User: The target is a MoaD/ThiS family protein from a Chloroflexota bacterium.

Target sequence: MSISLHLYGTIAQHAGGKHIATLTIPLEGTTTVRELLARFSIPPEETGLVFINAVLHDLPGLHLSLDDPVHDGDHVGIFAADYVWPYQYRGGAPMSSKLAAYTQTHDYLRHRPREAQ

Starting minibinder: GEEEKKKFKKIEKELKEVGKEYNAKLKPSLKRDKNGKPYVDVLAEFRRKNGKLLRIRLLYPLYSEEDKEPVPIKELLKDFLDNQ

In silico complex, binder last:
């Protein structure tokens, strides 16, 4: 059992990359995004976008994905918070149920991230 | 500076090639944050594997803070696009 993990930006340094780390990670039982980050000593506050199987699970500053499960064969992409600020077209990226619900009840997508502060 | 403009011109050329390869509209622009640090703002529009259109704005520092080397924006963007 394994997943494909892609780390983008400065967080890649936790896994021996400089700006990108691409890894195959063995799984033993149930693993969450939180536990995956803990394996590499990545503080959650350093992460932004999280994609699992091309579904958006998290946005910078939210950290809603930490208890989301990852499974055998999953493709996980995690961005450093400093490298990426998404501006998404309405109806663009598919979202996890939790993120979709959050964005319907909060104005996150109207809150523009500051340019590289 | 002139070095920043030269590097940005290279990135523009690289992202034009990436746009052709991925059938994506990629519009990079060089900007500075409030501390004067240069970054590249990439407005990307492309069709995902499921056929759905995605528009996203990706901000990449031009240089790494740790080693002052150029951030490999082409490689980062291509890996991201390959996994959408």
């Amino acid at each position: 059992m394994s997943i494909s993990l892609h780390l983008y930006g400065t967080i890649a340094q936790h896994a021996g990359g400089k700006h990108i780390a691409t890894l195959t990670i063995p799984l033993e039982g149930t693993t969450t995004v939180r536990e995956l980050l803990a394996r590499f000593s990545i503080p959650p506050e350093e992460t932004g976008l999280v994609f699992i199987n091309a579904v958006l699970h998290d946005l910078p500053g939210l950290h809603l994905s930490l208890d989301d499960p990852v499974h055998d064969g999953d493709h996980v992409g995690i961005f450093a918070a400093d490298y990426v600020w998404p501006y998404q077209y309405r109806g663009g990226a598919p979202m996890s149920s939790k993120l979709a619900a959050y964005t319907q009840t909060h104005d996150y997508l109207r809150h523009r991230p500051r340019e590289a502060q | 500076g002139e070095e920043e403009k030269k590097k940005f011109k290279k990135i523009e050329k690289e992202l034009k090639e990436v746009g052709k390869e991925y059938n994506a509209k990629l519009k990079p622009s060089l900007k500075r944050d409030k501390n004067g640090k240069p970054y590249v703002d990439v407005l990307a529009e492309f069709r995902r594997k499921n056929g759905k259109l995605l528009r996203i704005r990706l901000l990449y520092p031009l240089y790494s803070e740790e080693d002052k080397e150029p951030v490999p924006i082409k490689e980062l963007l291509k890996d991201f696009l390959d996994n959408q």

All structures and effects on binding discussed here are computed rather than measured.

What happens to the binder with methionine in place of Lys34 and aspartate in place of Phe80?

Advisor: Predicted affinity decreases. Neither the starting design nor this variant, altered in a loop and helix 2, docks convincingly, so contacts cannot explain the loss. The starting design remains the baseline.

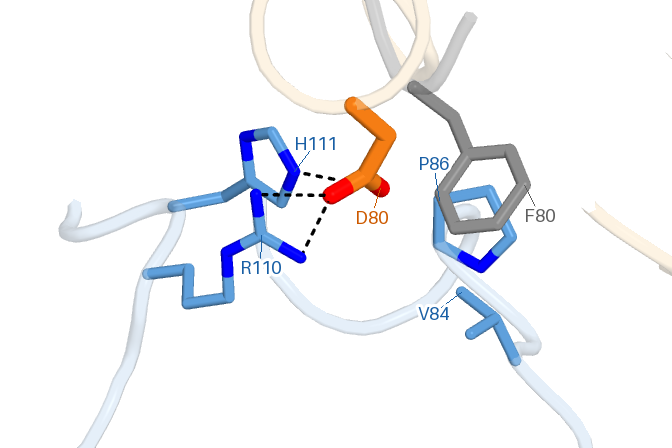
Aspartate in place of Phe80 near target Val84 and Pro86, with the old binder overlaid on the new pose; old side chains are gray, new ones orange and target residues blue. Only one of the repeated predictions is pictured each time, with dashes for its possible hydrogen bonds; only those that persist from model to model count as bonds in the text.

User: What about glutamate in place of Ile56 and alanine in place of Glu66?

Advisor: This pair is computed to be unfavorable and is dropped. The mutations lie in strand 3 and a loop, but there is still no reliable binding mode to interpret.

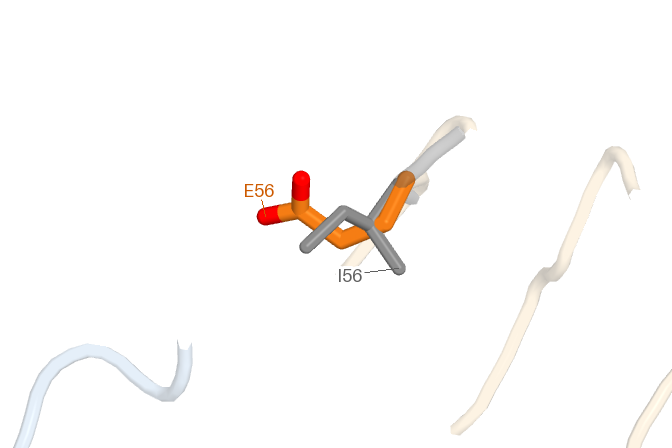
Glutamate in place of Ile56, with the old binder overlaid on the new pose and no target residue close enough to draw.

User: And methionine in place of Leu53, with isoleucine in place of Leu76?

Advisor: That gives a predicted gain and becomes the baseline. The binder now takes a defined position, with Ile76 in helix 2 resting against target Tyr8, Ile20 and Tyr83, a patch that plausibly suits a branched hydrocarbon. Met53 in strand 3 only grazes target Gly92, though either mutation could contribute.

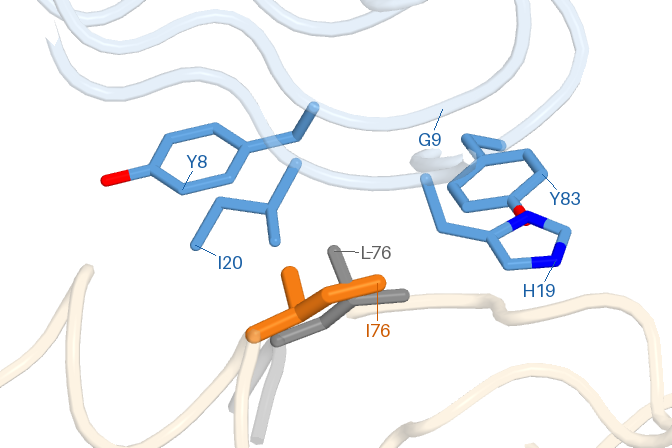
Isoleucine in place of Leu76, beside target Tyr8, Ile20 and Tyr83.

User: How do methionine in place of Asp79 and leucine in place of Asn83 fare?

Advisor: They are predicted to destabilize the complex, so the baseline stands. In helix 2, Asp79 hydrogen-bonds to target His6 and Tyr8, and Asn83 lies against that same histidine. With both made nonpolar, the binder's placement becomes uncertain, suggesting that this patch prefers polar partners.

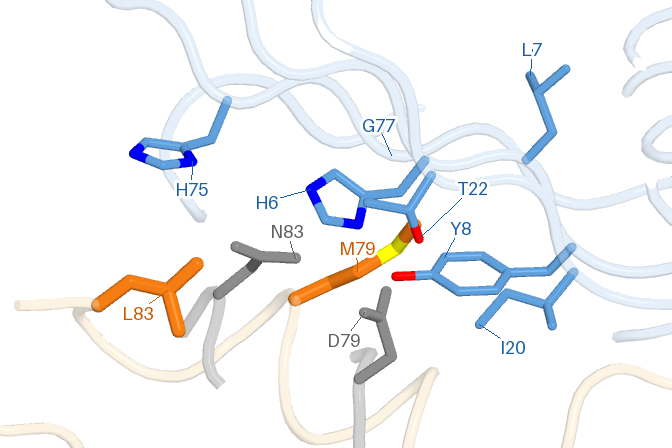
Methionine in place of Asp79 and leucine in place of Asn83, overlaid on the earlier pose near target His6, Tyr8 and His75.

User: What about glutamate in place of Asn23, leucine in place of Tyr60 and histidine in place of Asn83?

Advisor: Predicted affinity increases, and all three are kept. His83 retains the contact with target His6 and adds target His75, perhaps because its ring offers more surface while staying polar. In strand 3, Tyr60's backbone hydrogen bond with target Tyr83 gives way to a light touch from leucine. Loop position 23 stays off the interface. The individual effects cannot be separated.

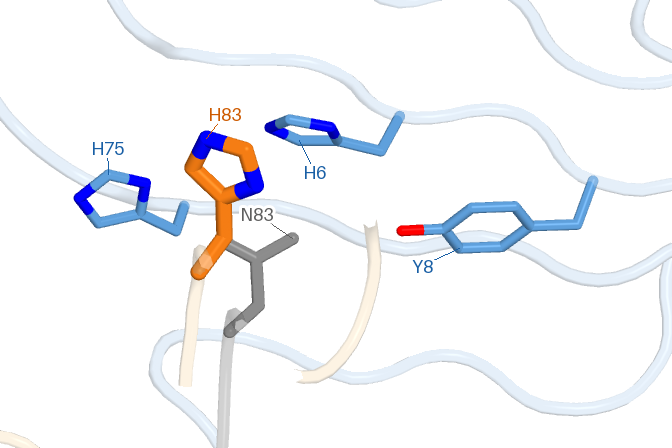
Histidine in place of Asn83, with target His6, Tyr8 and His75.

User: Suppose the binder has glutamate in place of Lys5 and phenylalanine in place of Leu54.

Advisor: This variant is a better predicted binder and becomes the baseline. Leu54 in strand 3 touches target Ala93 and Pro94; phenylalanine keeps both and also reaches target Phe51. Broader hydrophobic packing is a likely reason, although Glu5, away from the target in helix 1, could act indirectly.

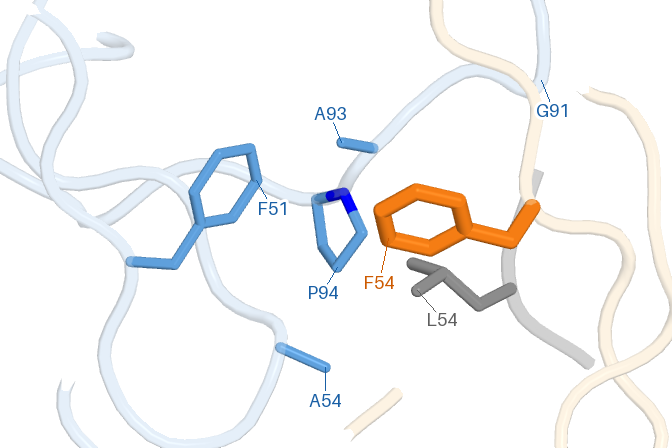
Phenylalanine in place of Leu54, among target Phe51, Ala93 and Pro94.

User: What do glutamate in place of Arg57 and histidine in place of Phe80 do?

Advisor: They cause a large predicted loss and are discarded. In the baseline, Arg57 in strand 3 leans on target Tyr87, and Phe80 sits among target Tyr8, Phe51 and Phe79. The variant has no dependable placement. Reversing a charge, putting a polar ring into an aromatic cluster, or both may be responsible.

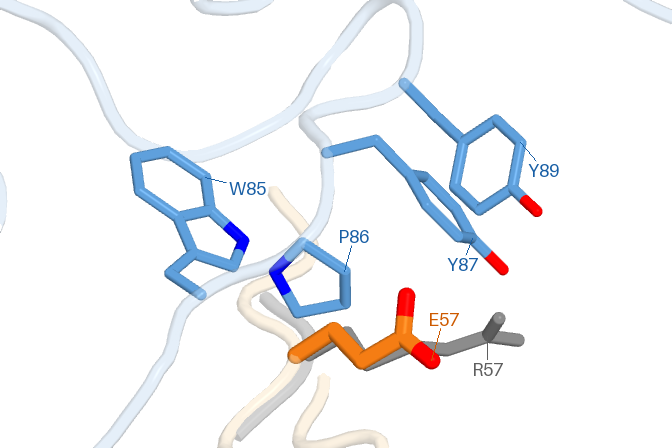
Glutamate in place of Arg57, overlaid on the earlier pose near target Trp85, Pro86, Tyr87 and Tyr89.

User: And leucine in place of Ile76 with glutamate in place of Phe80?

Advisor: Predicted affinity decreases sharply, so neither is kept. The binder docks differently: position 76 loses target Tyr8 and Tyr83, retaining only Ile20, and Glu80 finds no lasting partner. A carboxylate is probably ill suited to the aromatic surface that Phe80 covers.

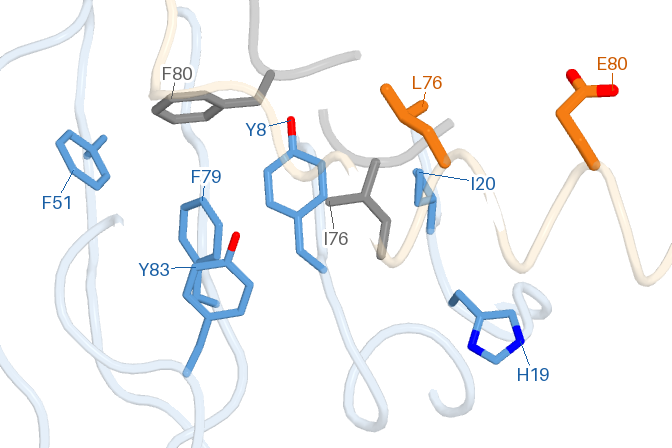
Leucine in place of Ile76 and glutamate in place of Phe80, with target Tyr8, Ile20, Phe51, Phe79 and Tyr83.

User: How about arginine in place of Tyr39 and tyrosine in place of Leu59?

Advisor: Predicted affinity is essentially unchanged, and the baseline stays. In strand 3, Tyr59 shifts a backbone hydrogen bond from target Val84 to Tyr83 and meets target Trp85. Position 39 in strand 2 loses a faint contact with target Asp82. Elsewhere, binder Asp67 gains a salt bridge to target Lys18 while binder Phe54 leaves target Pro94, so the changes may cancel.

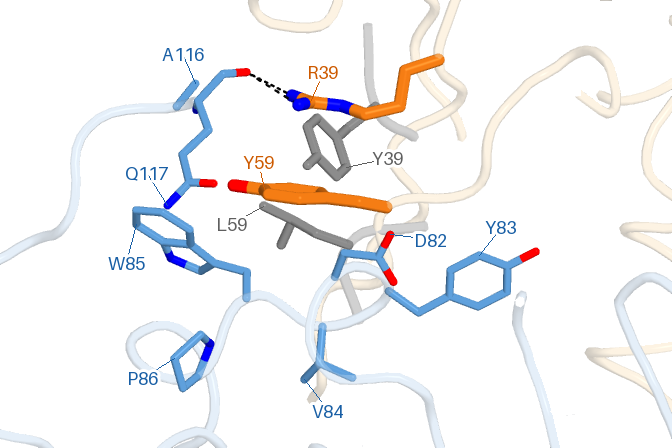
Tyrosine in place of Leu59 and arginine in place of Tyr39, near target Asp82, Tyr83, Val84 and Trp85.

User: What follows from glycine in place of Lys37 and tyrosine in place of Arg57?

Advisor: The result is a poorer predicted binder, which is set aside. Glycine removes the salt bridge from Lys37 in strand 2 to target Asp82 and may also loosen the strand. Tyr57, despite its ring, does not keep arginine's contact with target Tyr87.

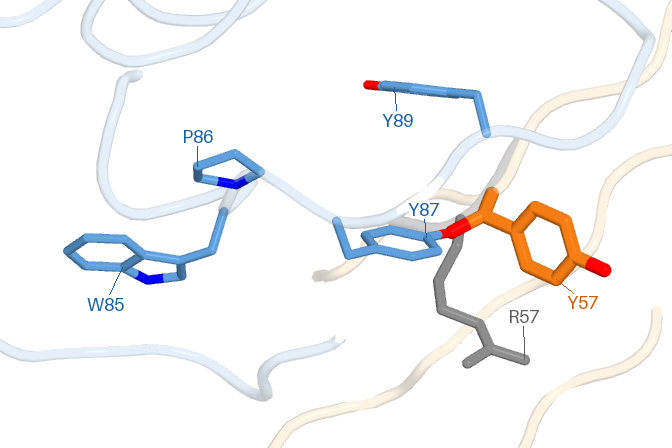
Tyrosine in place of Arg57, with target Trp85, Pro86, Tyr87 and Tyr89.

User: Consider glutamine in place of Arg57, and phenylalanine in place of both Leu60 and Val71.

Advisor: Together they are computed to be unfavorable and are not adopted. Gln57 trades target Tyr87 for a hydrogen bond to target Gln88. Loop residue Phe71 presses more closely than valine on target His19 and Tyr83, but binder position 60 now only brushes that tyrosine and Ile76 loses it. The added rings may crowd this area.

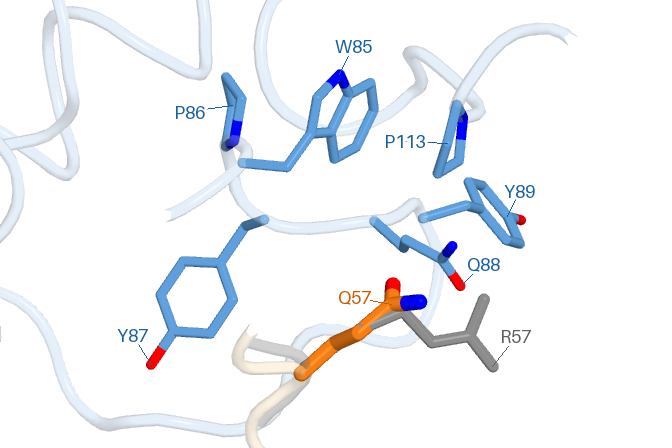
Glutamine in place of Arg57, near target Tyr87, Gln88 and Tyr89.

User: What about valine in place of both Lys7 and Ile11?

Advisor: Predicted affinity increases greatly, making this the baseline. Both positions lie in helix 1 and have no steady contact with the target before or after, so direct contacts do not explain it. Elsewhere, binder His83 gains a hydrogen bond to target His75, and binder Phe54 and Pro61 reach target Gly92 and Asp82, respectively, while some other contacts lapse. An effect through the binder's own fold is possible.

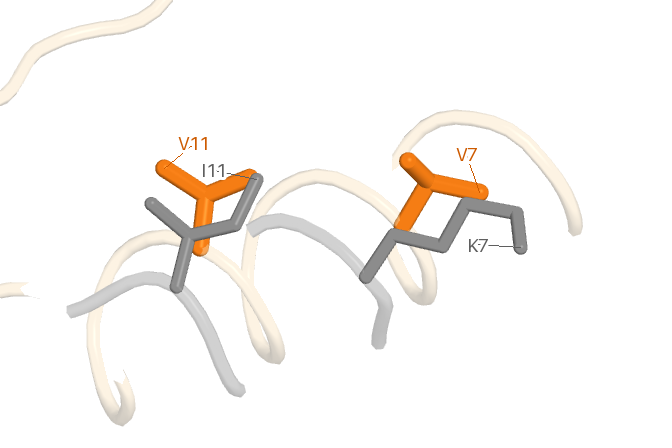
Valine in place of Lys7 and Ile11, with no target residue close enough to draw.

User: And arginine in place of Lys37 with tryptophan in place of His83?

Advisor: That is a predicted loss, leaving the baseline as it is. Trp83 spreads over target His6, Phe51, His75 and Gly77 and hydrogen-bonds to target Tyr8, but gives up the hydrogen bond to His75. Arg37, though still positive, loses the salt bridge to target Asp82. The extra packing apparently does not make up for what is lost.

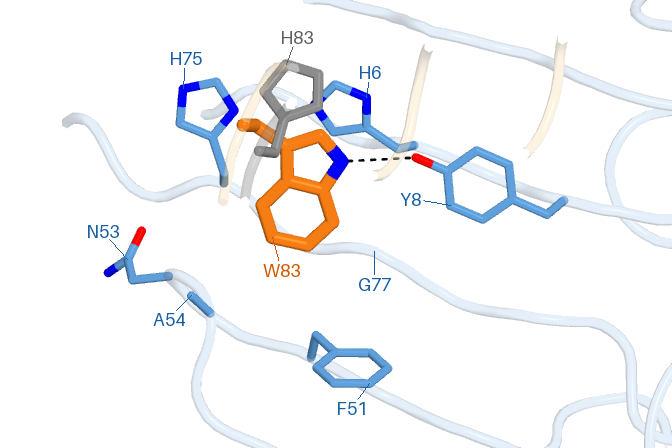
Tryptophan in place of His83, among target His6, Tyr8, Phe51 and His75.

User: How do tryptophan in place of Phe80 and asparagine in place of His83 compare with the baseline?

Advisor: They are predicted to destabilize the complex and are dropped. Trp80 keeps target Phe51 and Phe79 and adds Tyr8, while Asn83 preserves the hydrogen bond to target His75. The contacts offer no clear reason for the decline.

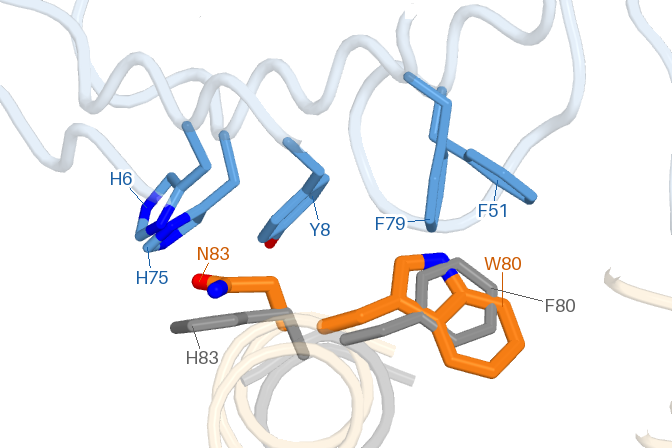
Tryptophan in place of Phe80 and asparagine in place of His83, with target Tyr8, Phe51, His75 and Phe79.

User: What happens with tryptophan in place of Leu59 and glutamine in place of Asp79?

Advisor: Predicted affinity decreases, so the baseline holds. Trp59 merely repeats leucine's contacts with target Val84 and Pro86. Gln79 still hydrogen-bonds to target His6 but swaps the bond to target Tyr8 for one to Thr22, and binder His83 loses its bond to target His75. The shorter, charged aspartate may fit this network better.

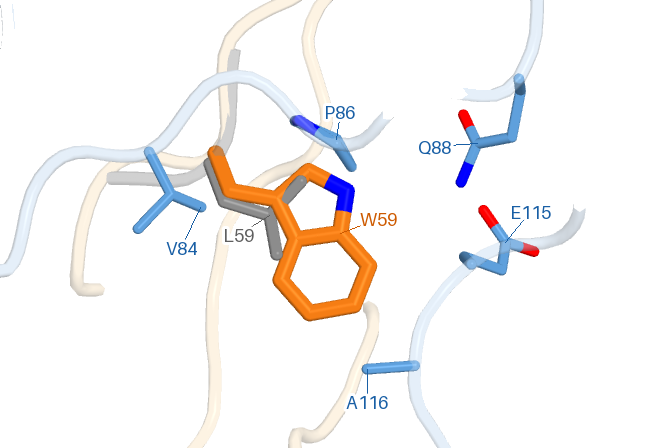
Tryptophan in place of Leu59, near target Val84, Pro86 and Gln88.

User: What about threonine in place of Glu66 and leucine in place of Ile76?

Advisor: This variant is a much poorer predicted binder and is not kept. Glu66 rests on target Gln13, whereas threonine only skims it and Thr10. Leu76 keeps target Tyr8 and Tyr83 and adds Ile20, yet binder Lys37 and Pro61 both lose target Asp82. Altered branching or the weaker loop contact may shift how the binder sits.

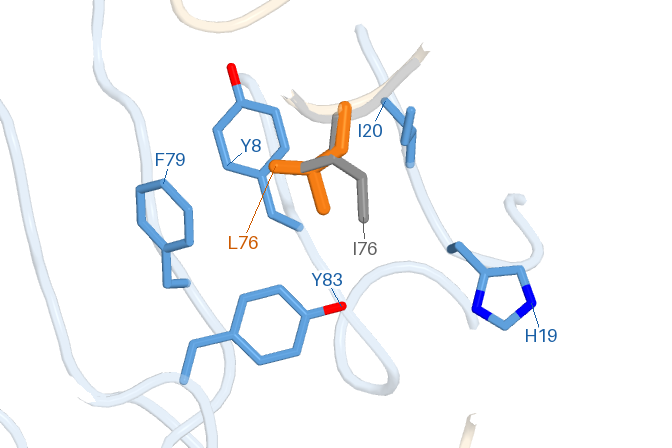
Leucine in place of Ile76, beside target Tyr8, Ile20 and Tyr83.

User: And phenylalanine in place of Tyr39, valine in place of Pro70 and tyrosine in place of Phe80?

Advisor: The combination is computed to be strongly unfavorable and is discarded. Position 39 and loop position 70 lose faint contacts with target Asp82 and His19, respectively, and binder Lys37 loses its salt bridge. Tyr80 still meets target Phe51 and Phe79. Its hydroxyl may be costly in that nonpolar setting, but no mutation can be singled out.

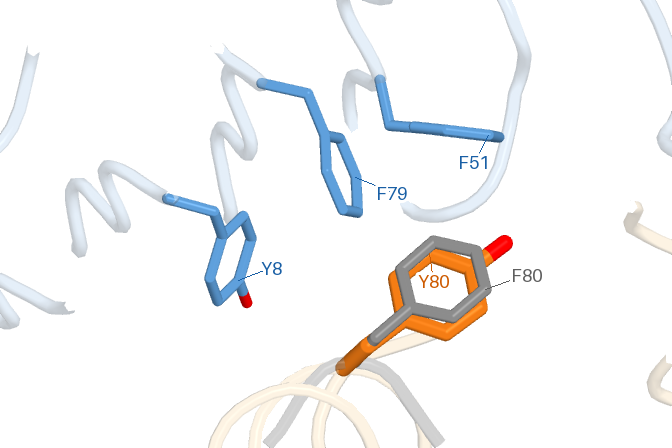
Tyrosine in place of Phe80, with target Tyr8, Phe51 and Phe79.

User: How about valine in place of Tyr39 and glutamine in place of Arg57?

Advisor: A large predicted loss results, and the baseline is retained. Gln57 exchanges arginine's contact with target Pro86 for packing and a hydrogen bond with target Tyr87. Val39 loses tyrosine's light touch on target Asp82, and binder Lys37's salt bridge to that residue disappears too. Tyr39 may help to hold this region in position.

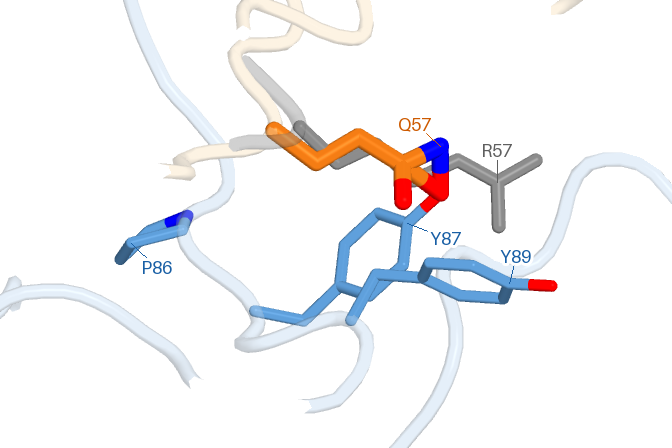
Glutamine in place of Arg57, near target Pro86, Tyr87 and Tyr89.

User: Which design comes out best overall?

Advisor: The baseline carrying Glu5, Val7, Val11, Glu23, Met53, Phe54, Leu60, Ile76 and His83. It is a far better predicted binder than the starting design, with a confidently modelled interface.

Its sequence: GEEEEKVFKKVEKELKEVGKEYEAKLKPSLKRDKNGKPYVDVLAEFRRKNGKMFRIRLLLPLYSEEDKEPVPIKEILKDFLDHQ

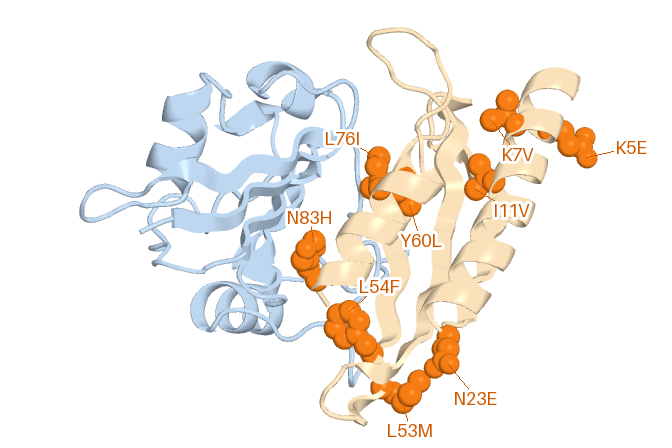
The whole final complex, with the target pale blue, the binder pale orange and side chains that differ from the start as orange spheres.

User: So what does this target want from a binder?

Advisor: The predictions favor a helix and a strand covering its aromatic surface, with polar contacts alongside. Since mutations come in groups, preferences at single positions are inferences.

On helix 2, they favor beta-branched Ile76 against target Tyr8 and Tyr83, and the plain ring of Phe80 against target Phe51 and Phe79. Beside these, binder Asp79 hydrogen-bonds to target His6 and Tyr8, and binder His83 to target His75.

On strand 3, they favor aromatic Phe54 over target Gly92 to Pro94, and aliphatic side chains at 56, 58, 59 and 60 against target Trp85, Phe79, Val84 and Tyr83, respectively, with a backbone hydrogen bond from Leu59. They also favor keeping the long, positive Arg57 by target Pro86, Lys37 paired with target Asp82, and the two valines in helix 1, outside the interface.

The predictions argue against variants that put polar or larger residues at binder position 80, make both 79 and 83 nonpolar, return to leucine at 76, or replace Lys37 or Arg57. A bulkier side chain with more contacts does not by itself ensure higher predicted affinity.